# Reshaping a nanobody against the signal recognition particle 19 kDa protein

Our target was the signal recognition particle 19 kDa protein from Caldisphaera: MPKEDKYIIWPCYIDSAISKNNGRKISKGKAVLKPSIEEIINAAKKLGFNAVVEEKKYPRLWIDQTKRIVIPKVSKKRDLLIKISEEIIKARQKSK

Here is the starting nanobody, numbered sequentially along its chain: QVQLVESGGGLVQPGGSLRLSCVASGFTSEIYGMNWFRQAPGKEREFVAGVYKVFNATYYADSVKGRFTVSRDDAKNTVYLQMNSLKPEDTGVYYCKRYDESRGDFLWGQGTQVTVSS

Predicted starting complex, target first:
């Protein structure tokens, strides 16, 4: 059976430094500044999802991204992205 | 020490049912999600089903949708996999998998064997 019911998540999707025209998928106020792939995979794992990192080239040349997250479709994509962003914000606050 | 222990496997005829359990112990954090995987002989582990606290969601591989149901009992730190209408293709070792915050990565159980044969 095909594995078409997974989301692909690139860091630019939730990066507050990236405009929606350049790849951000959630509002700037819900996003987080320059999230790393490590932060995203750790947030997804902590939320309990079976998530993996893939090494791929992002299709836009001006965005230097070579890694992405594959995660199950458990909700609307935008809601999942917001939850991941929120977990990164929480993790950054704890490390301070 | 954190542990995941699967149970409930066995030998069953096609069309039969089994209920697997995964008991989590020693974790200091709340369970946010649990994933079931299975591995047939000579094949890689494949995702079967997951249950997640976030969005109160479940997620199933296409091959088991409508036949398997995943659920959780937070009071018992237990996740269940109800397997109905079993097929020979469902044969394999079933593992549960949960995030272990102390390791910063996932922990696998030891597995429980499920054999579907006439």
């Amino acid at each position: 059976m095909p594995k078409e019911d997974k989301y692909i998540i690139w860091p630019c999707y939730i990066d507050s430094a990236i405009s929606k025209n350049n790849g951000r998928k959630i509002s700037k106020g819900k996003a987080v500044l320059k999230p790393s792939i490590e932060e995203i995979i750790n947030a997804a794992k902590k939320l309990g999802f079976n998530a993996v990192v893939e090494e791929k080239k992002y299709p836009r040349l001006w965005i230097d991204q070579t890694k992405r997250i594959v995660i199950p479709k458990v909700s609307k994509k935008r809601d999942l992205l917001i939850k991941i962003s929120e977990e990164i914000i929480k993790a950054r606050q704890k490390s301070k | 020490q954190v542990q995941l222990v699967e149970s409930g496997g066995g030998l069953v005829q096609p069309g039969g049912s089994l209920r697997l359990s995964c008991v989590a112990s020693g974790f200091t954090s709340e369970i946010y999600g649990m994933n079931w995987f299975r591995q047939a002989p000579g094949k890689e582990r494949e995702f079967v089903a997951g249950v997640y606290k976030v969005f109160n969601a479940t997620y199933y591989a296409d091959s088991v949708k409508g036949r398997f149901t995943v659920s959780r009992d937070d009071a018992k730190n237990t996740v269940y996999l109800q397997m109905n209408s079993l097929k020979p293709e469902d044969t394999g070792v079933y593992y549960c998998k949960r995030y272990d915050e102390s390791r910063g990565d996932f922990l696998w159980g030891q597995g429980t064997q499920v054999t579907v044969s006439s």

Every structure and every effect on binding described here was computed, and none was measured.

## N35→G

Let's begin in the binder's CDR1, where N35 made a hydrogen bond to the backbone of target G48. Replacing it with glycine was predicted to diminish binding sharply, and the model no longer found a reliable pose. Glycine has no side chain to offer that bond, which may have been an anchor. The starting design remained the incumbent, our best so far.

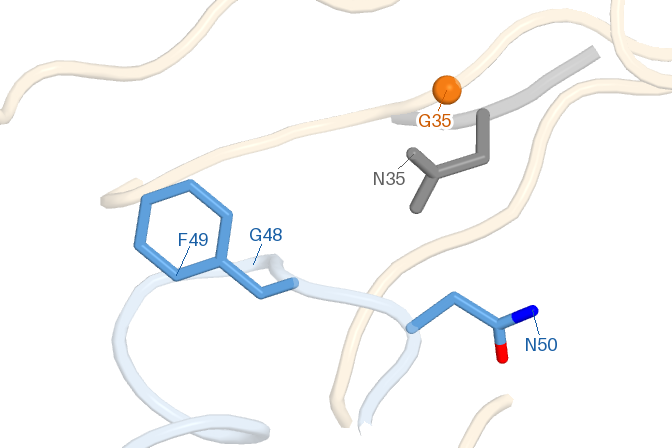
N35→G beside target G48, F49 and N50, with the old side chain in gray, the new one in orange and target residues in blue. The close-ups each come from a single predicted structure, whose polar contacts are dashed; the description keeps to bonds found in a majority of the models.

## F106→Y

Over in CDR3, F106 rested against target K45. With tyrosine there, the design was about as likely to bind, by the model, and the incumbent stayed. The ring kept its contact, and the added hydroxyl allowed hydrogen bonds to the backbone of target F49 and A51. Such bonds can cost as much in displaced water as they return.

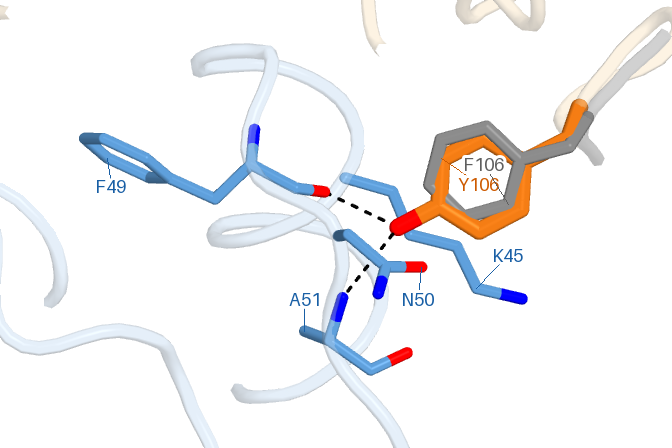
F106→Y with target K45, F49, N50 and A51.

## V54→I/F106→Y

This design paired the same tyrosine with isoleucine at CDR2 position 54, where valine lay against target L47, F49 and K83. Predicted binding was essentially unchanged, so neither replacement was kept. Isoleucine touched the same residues, and Y106 again reached the target backbone. The patch apparently accepted an extra methylene without rewarding it.

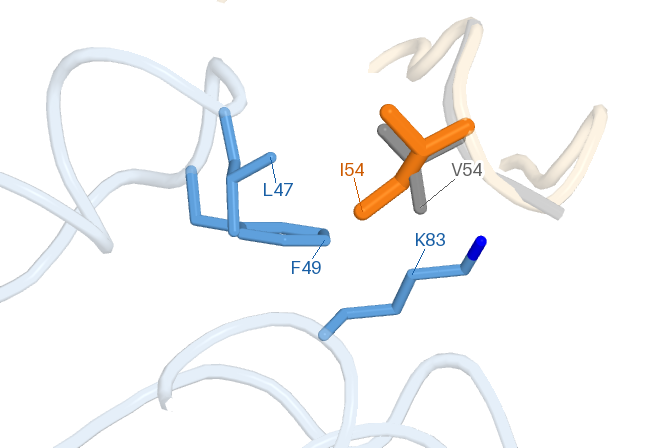
V54→I with target L47, F49 and K83.

## E101→K

Now consider a charge reversal. E101, in CDR3, formed a salt bridge with target K46. Lysine here left the design no more or less likely to bind, by the model, and the incumbent held. The bridge was gone and K101 sat near the like charge of target K94, which suggests that this ion pair mattered little in the starting design.

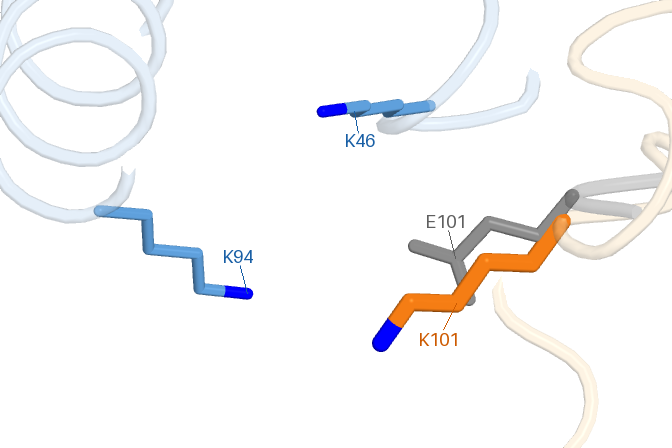
E101→K with target K46 and K94.

## Y32→F/Y52→N

Y32 in CDR1 leaned on target L47, while Y52 in CDR2 covered target G48, F49 and V74. Replacing both was predicted to diminish binding, and the pair was dropped.

F32 had no lasting contact. N52 still touched F49 and hydrogen-bonded to the L47 backbone, but binder V54 lost F49, and binder Y59 lost its hold on target D5. The CDR2 face may have loosened, though we cannot divide the blame between the replacements.

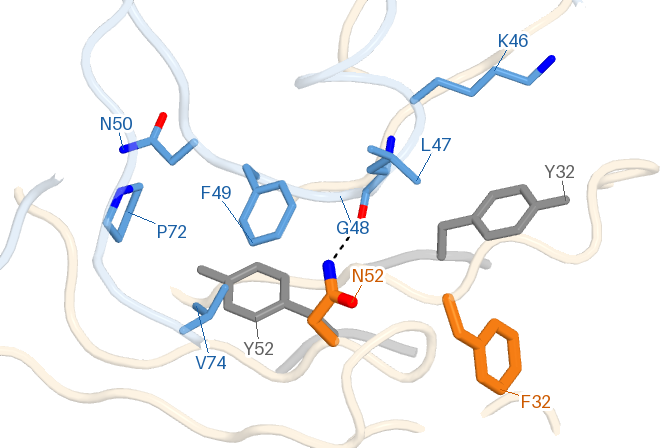
Y32→F/Y52→N with target K46, L47, G48, F49, N50, P72 and V74.

## Y32→R/F106→Y

Here Y32, the neighbor of target L47, became arginine, and F106, against target K45, became tyrosine. This combination was predicted to boost binding, and it became the incumbent.

R32 kept the L47 contact and added a salt bridge to target E87, while Y106 made its familiar backbone bonds. Since the tyrosine alone had been neutral, arginine probably made the difference, perhaps with its partner's help. Its long stem can lie on a leucine while its charged tip reaches an acid.

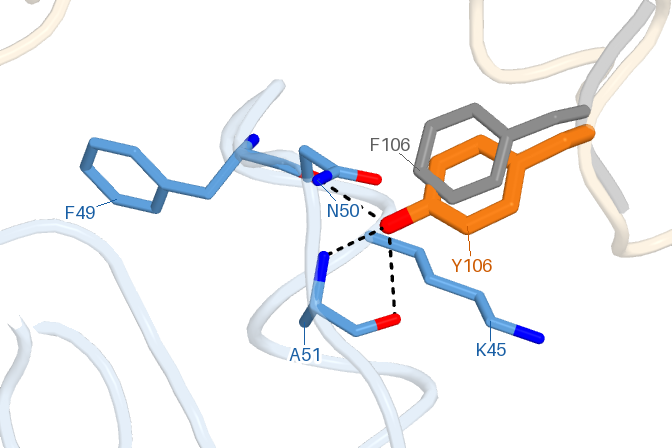
F106→Y with target K45, F49, N50 and A51.

## D105→S

D105, in CDR3, was salt-bridged to target K45. Serine made no appreciable difference to predicted binding and was not adopted. It had no persistent target contact. Elsewhere, binder E101 settled against target K46, and binder framework residue F47 left target N50. This salt bridge, too, seemed dispensable.

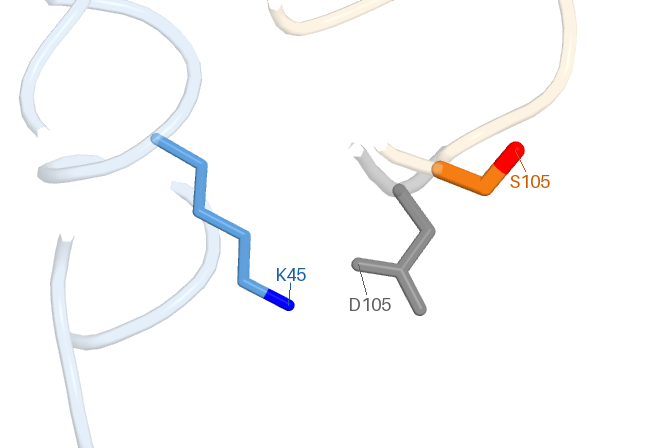
D105→S with target K45.

## N35→V/V54→T

In the incumbent, N35 bonded to the target G48 backbone and touched N50, and V54 lay on target L47, F49 and K83. With valine at 35 and threonine at 54, the design was less likely to bind, by the model, so we leave it behind.

V35 only grazed N50, which also lost binder F47. T54 kept F49 and K83 and hydrogen-bonded to the L47 backbone. Losing the asparagine's bond would fit the glycine result, but a polar threonine on a greasy patch could also have contributed.

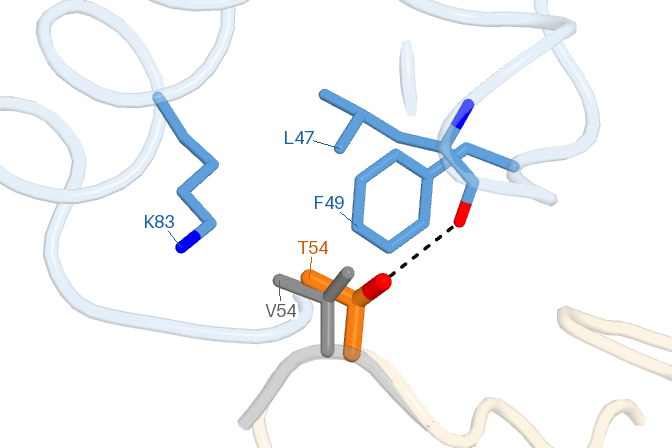
V54→T with target L47, F49 and K83.

## F55→L

At CDR2 position 55, phenylalanine spread across target V74, S75, D79, L80 and K83. Leucine was predicted to boost binding, and it joined R32 and Y106 in the incumbent.

L55 retained S75, D79 and K83. Notice what happened farther away: binder N35 gained a hydrogen bond to the target N50 backbone, and binder F47 met target M1 and P72, although binder Y59 lost its bond to the target D5 backbone. A smaller hydrophobic side chain may have let the whole nanobody seat itself better.

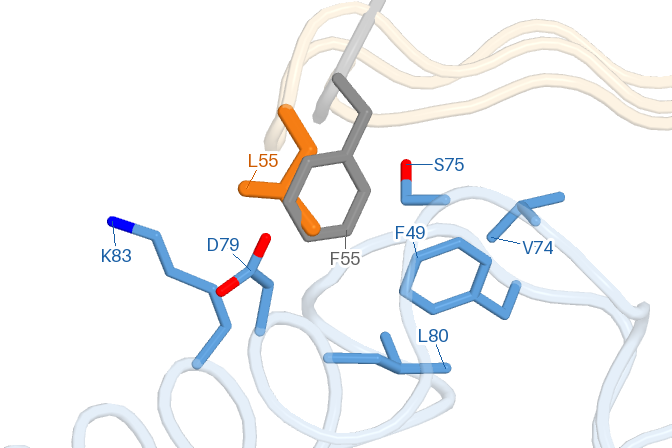
F55→L with target F49, V74, S75, D79, L80 and K83.

## G33→S

Back in CDR1, G33 just brushed target G48. Serine was predicted to diminish binding severely, and the incumbent kept its glycine. No dependable pose emerged. Perhaps even a small side chain crowded the target, or the binder's loop needed a backbone shape that glycine adopts most easily.

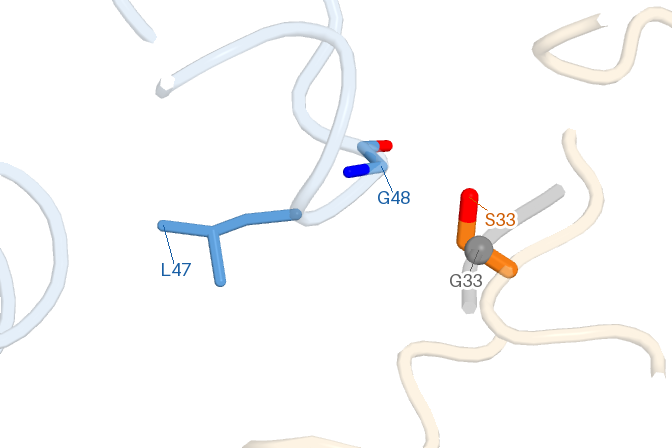
G33→S with target L47 and G48.

## G33→Y

The same glycine, at the edge of target G48, next became tyrosine. By the model, this design was far less likely to bind, and it was discarded. Again the complex could not be placed with confidence. If space was tight for serine, an aromatic ring would presumably have struggled too.

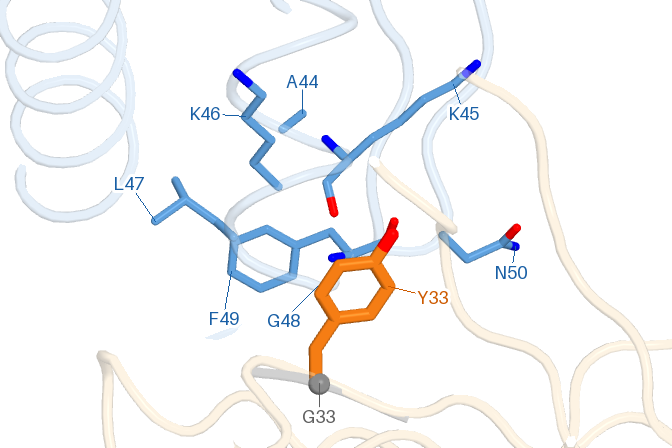
G33→Y laid onto the earlier design's pose, with target A44, K45, K46, L47, G48, F49 and N50.

## D105→E

We return to D105 and its salt bridge with target K45, this time lengthening the acid to glutamate. The design was more likely to bind, by the model, and took over as incumbent.

E105 made no steady contact with the target, while binder E101 came to rest on target K46. Serine had produced both of those changes without a benefit, so the contacts do not explain this result.

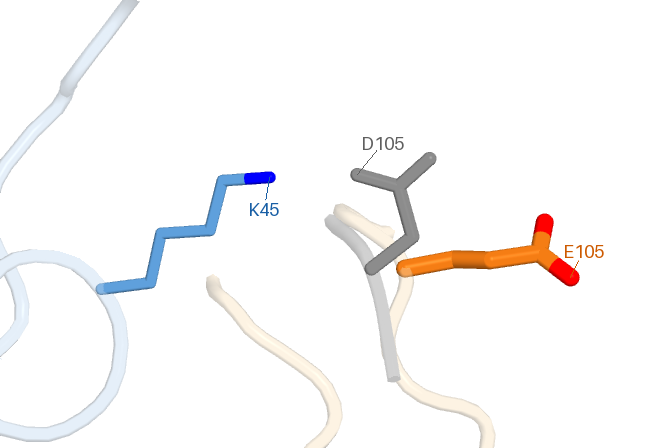
D105→E with target K45.

## Y99→R

Y99, in CDR3, lay across target K45 and K46. Arginine in its place was predicted to diminish binding greatly, and the incumbent stood.

R99 still touched both lysines, but binder E101 lost its packing and salt bridge with K46. Farther off, binder Y52 gained target V74, binder K65 paired with target D5, and binder D62 moved away from target E4. The likeliest problem was a positive charge set against lysines that a neutral ring had comfortably covered.

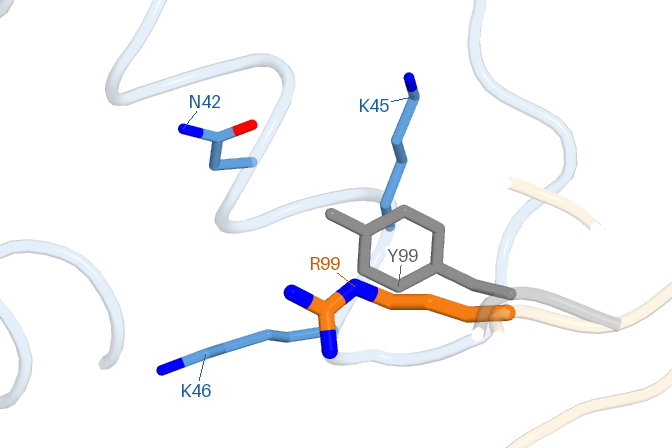
Y99→R with target N42, K45 and K46.

## Y52→R/V54→P

In CDR2, Y52 sat on target G48 and F49, and V54 on target L47, F49 and K83. Arginine and proline together made the design much less likely to bind, by the model, and neither was retained. There was no trustworthy pose to inspect. Arginine might have put charge on a nonpolar surface, or proline might have distorted the loop; this design could not distinguish them.

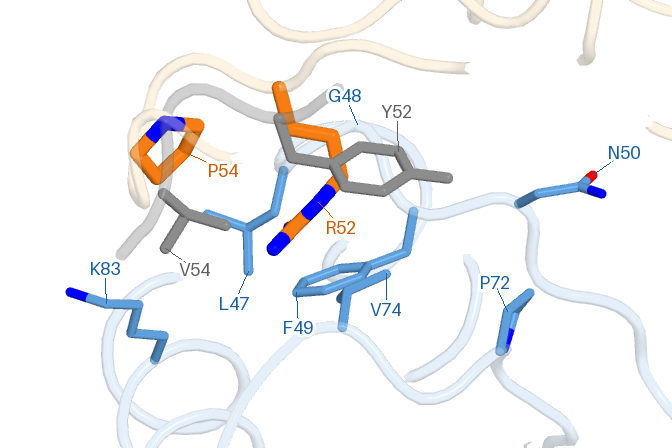
Y52→R/V54→P with target L47, G48, F49, N50, P72, V74 and K83.

## A57→G

A57, also in CDR2, touched target V74. Removing its methyl group left predicted binding about level, and the incumbent was unchanged. G57 only skimmed target V74 and S75, while binder Y52 picked up V74, possibly making up the loss.

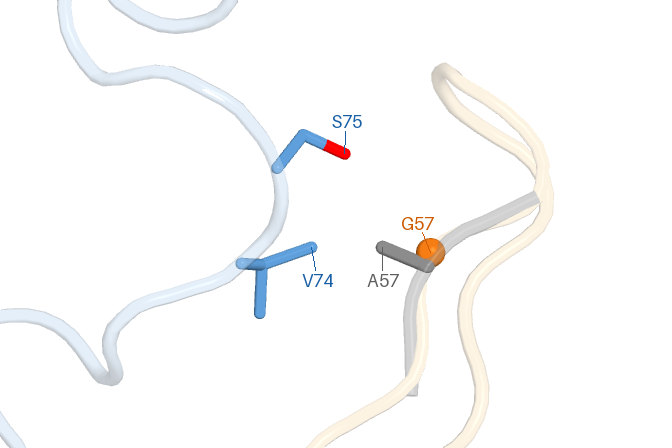
A57→G with target V74 and S75.

## G33→I

In the incumbent, G33 lightly touched target L47 and G48. Isoleucine here was predicted to diminish binding drastically and was rejected. Like serine and tyrosine, it gave no convincing pose. Small polar, aromatic and branched side chains had now fared alike, pointing to a need for glycine's size or flexibility.

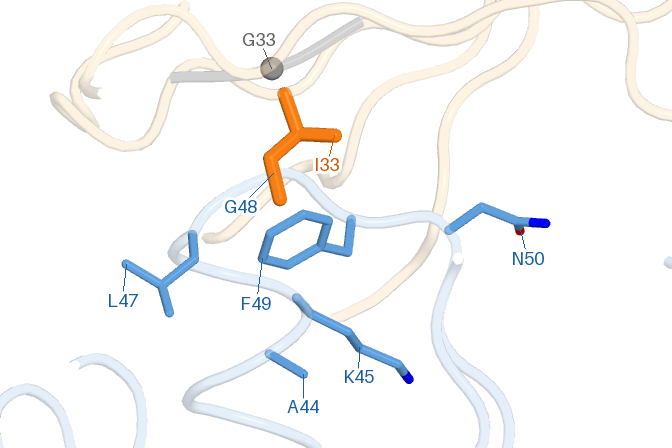
G33→I laid onto the earlier design's pose, with target A44, K45, L47, G48, F49 and N50.

## E101→D/Y106→F

E101 was packed against and salt-bridged to target K46. Y106 touched target K45 and N50 and bonded to the backbone of F49 and A51. Shortening the acid and removing the hydroxyl left the design far less likely to bind, by the model, so the incumbent remained.

D101 scarcely reached K46, F106 kept only K45, and binder N35 lost its bond to the target N50 backbone. Changes at either position had been neutral in the starting design. These contacts may have mattered more by now, or may have been costly to lose together.

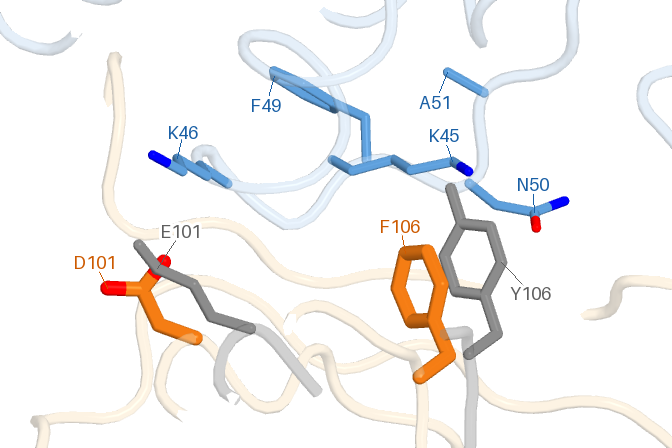
E101→D/Y106→F with target K45, K46, F49, N50 and A51.

## The design with Y32→R/F55→L/D105→E/F106→Y

That left this incumbent as the best design overall, with a confidently modelled interface and a far greater predicted likelihood of binding than the start.

Its sequence was: QVQLVESGGGLVQPGGSLRLSCVASGFTSEIRGMNWFRQAPGKEREFVAGVYKVLNATYYADSVKGRFTVSRDDAKNTVYLQMNSLKPEDTGVYYCKRYDESRGEYLWGQGTQVTVSS

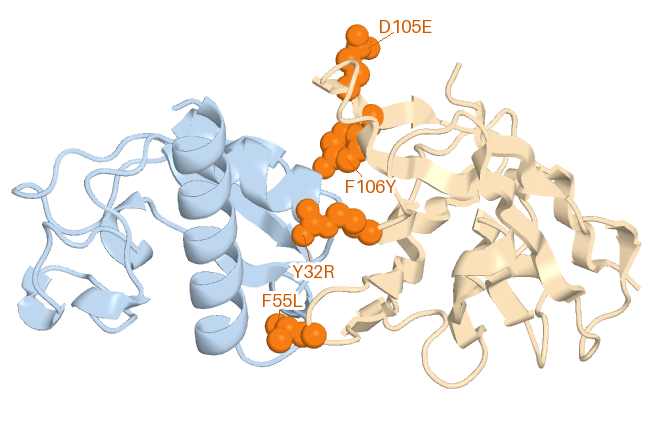
The whole final complex, with the target in pale blue, the binder in pale orange and side chains that differ from the start as orange spheres.

So what did this target want? The predictions favored a close fit to its stretch from K45 to A51, where a helix gives way to a loop. On the binder, that meant glycine at 33, asparagine at 35 to bond with the target backbone, and a neutral ring at 99 over the lysines. Arginine at 32 suited target L47 and E87. In CDR2, the favored surface had tyrosine at 52, valine or isoleucine at 54, and leucine rather than phenylalanine at 55.

Binder K97, F37, F47 and Y59 also contacted the target but were never varied. Glutamate was preferred at 105 for unexplained reasons, and E101 and Y106 were best kept as a pair. The predictions argued against a side chain at 33, stripping the amide from 35, a positive charge at 99, and the paired replacements that removed Y52. A salt bridge or hydrogen bond, taken alone, was a poor guide to predicted binding.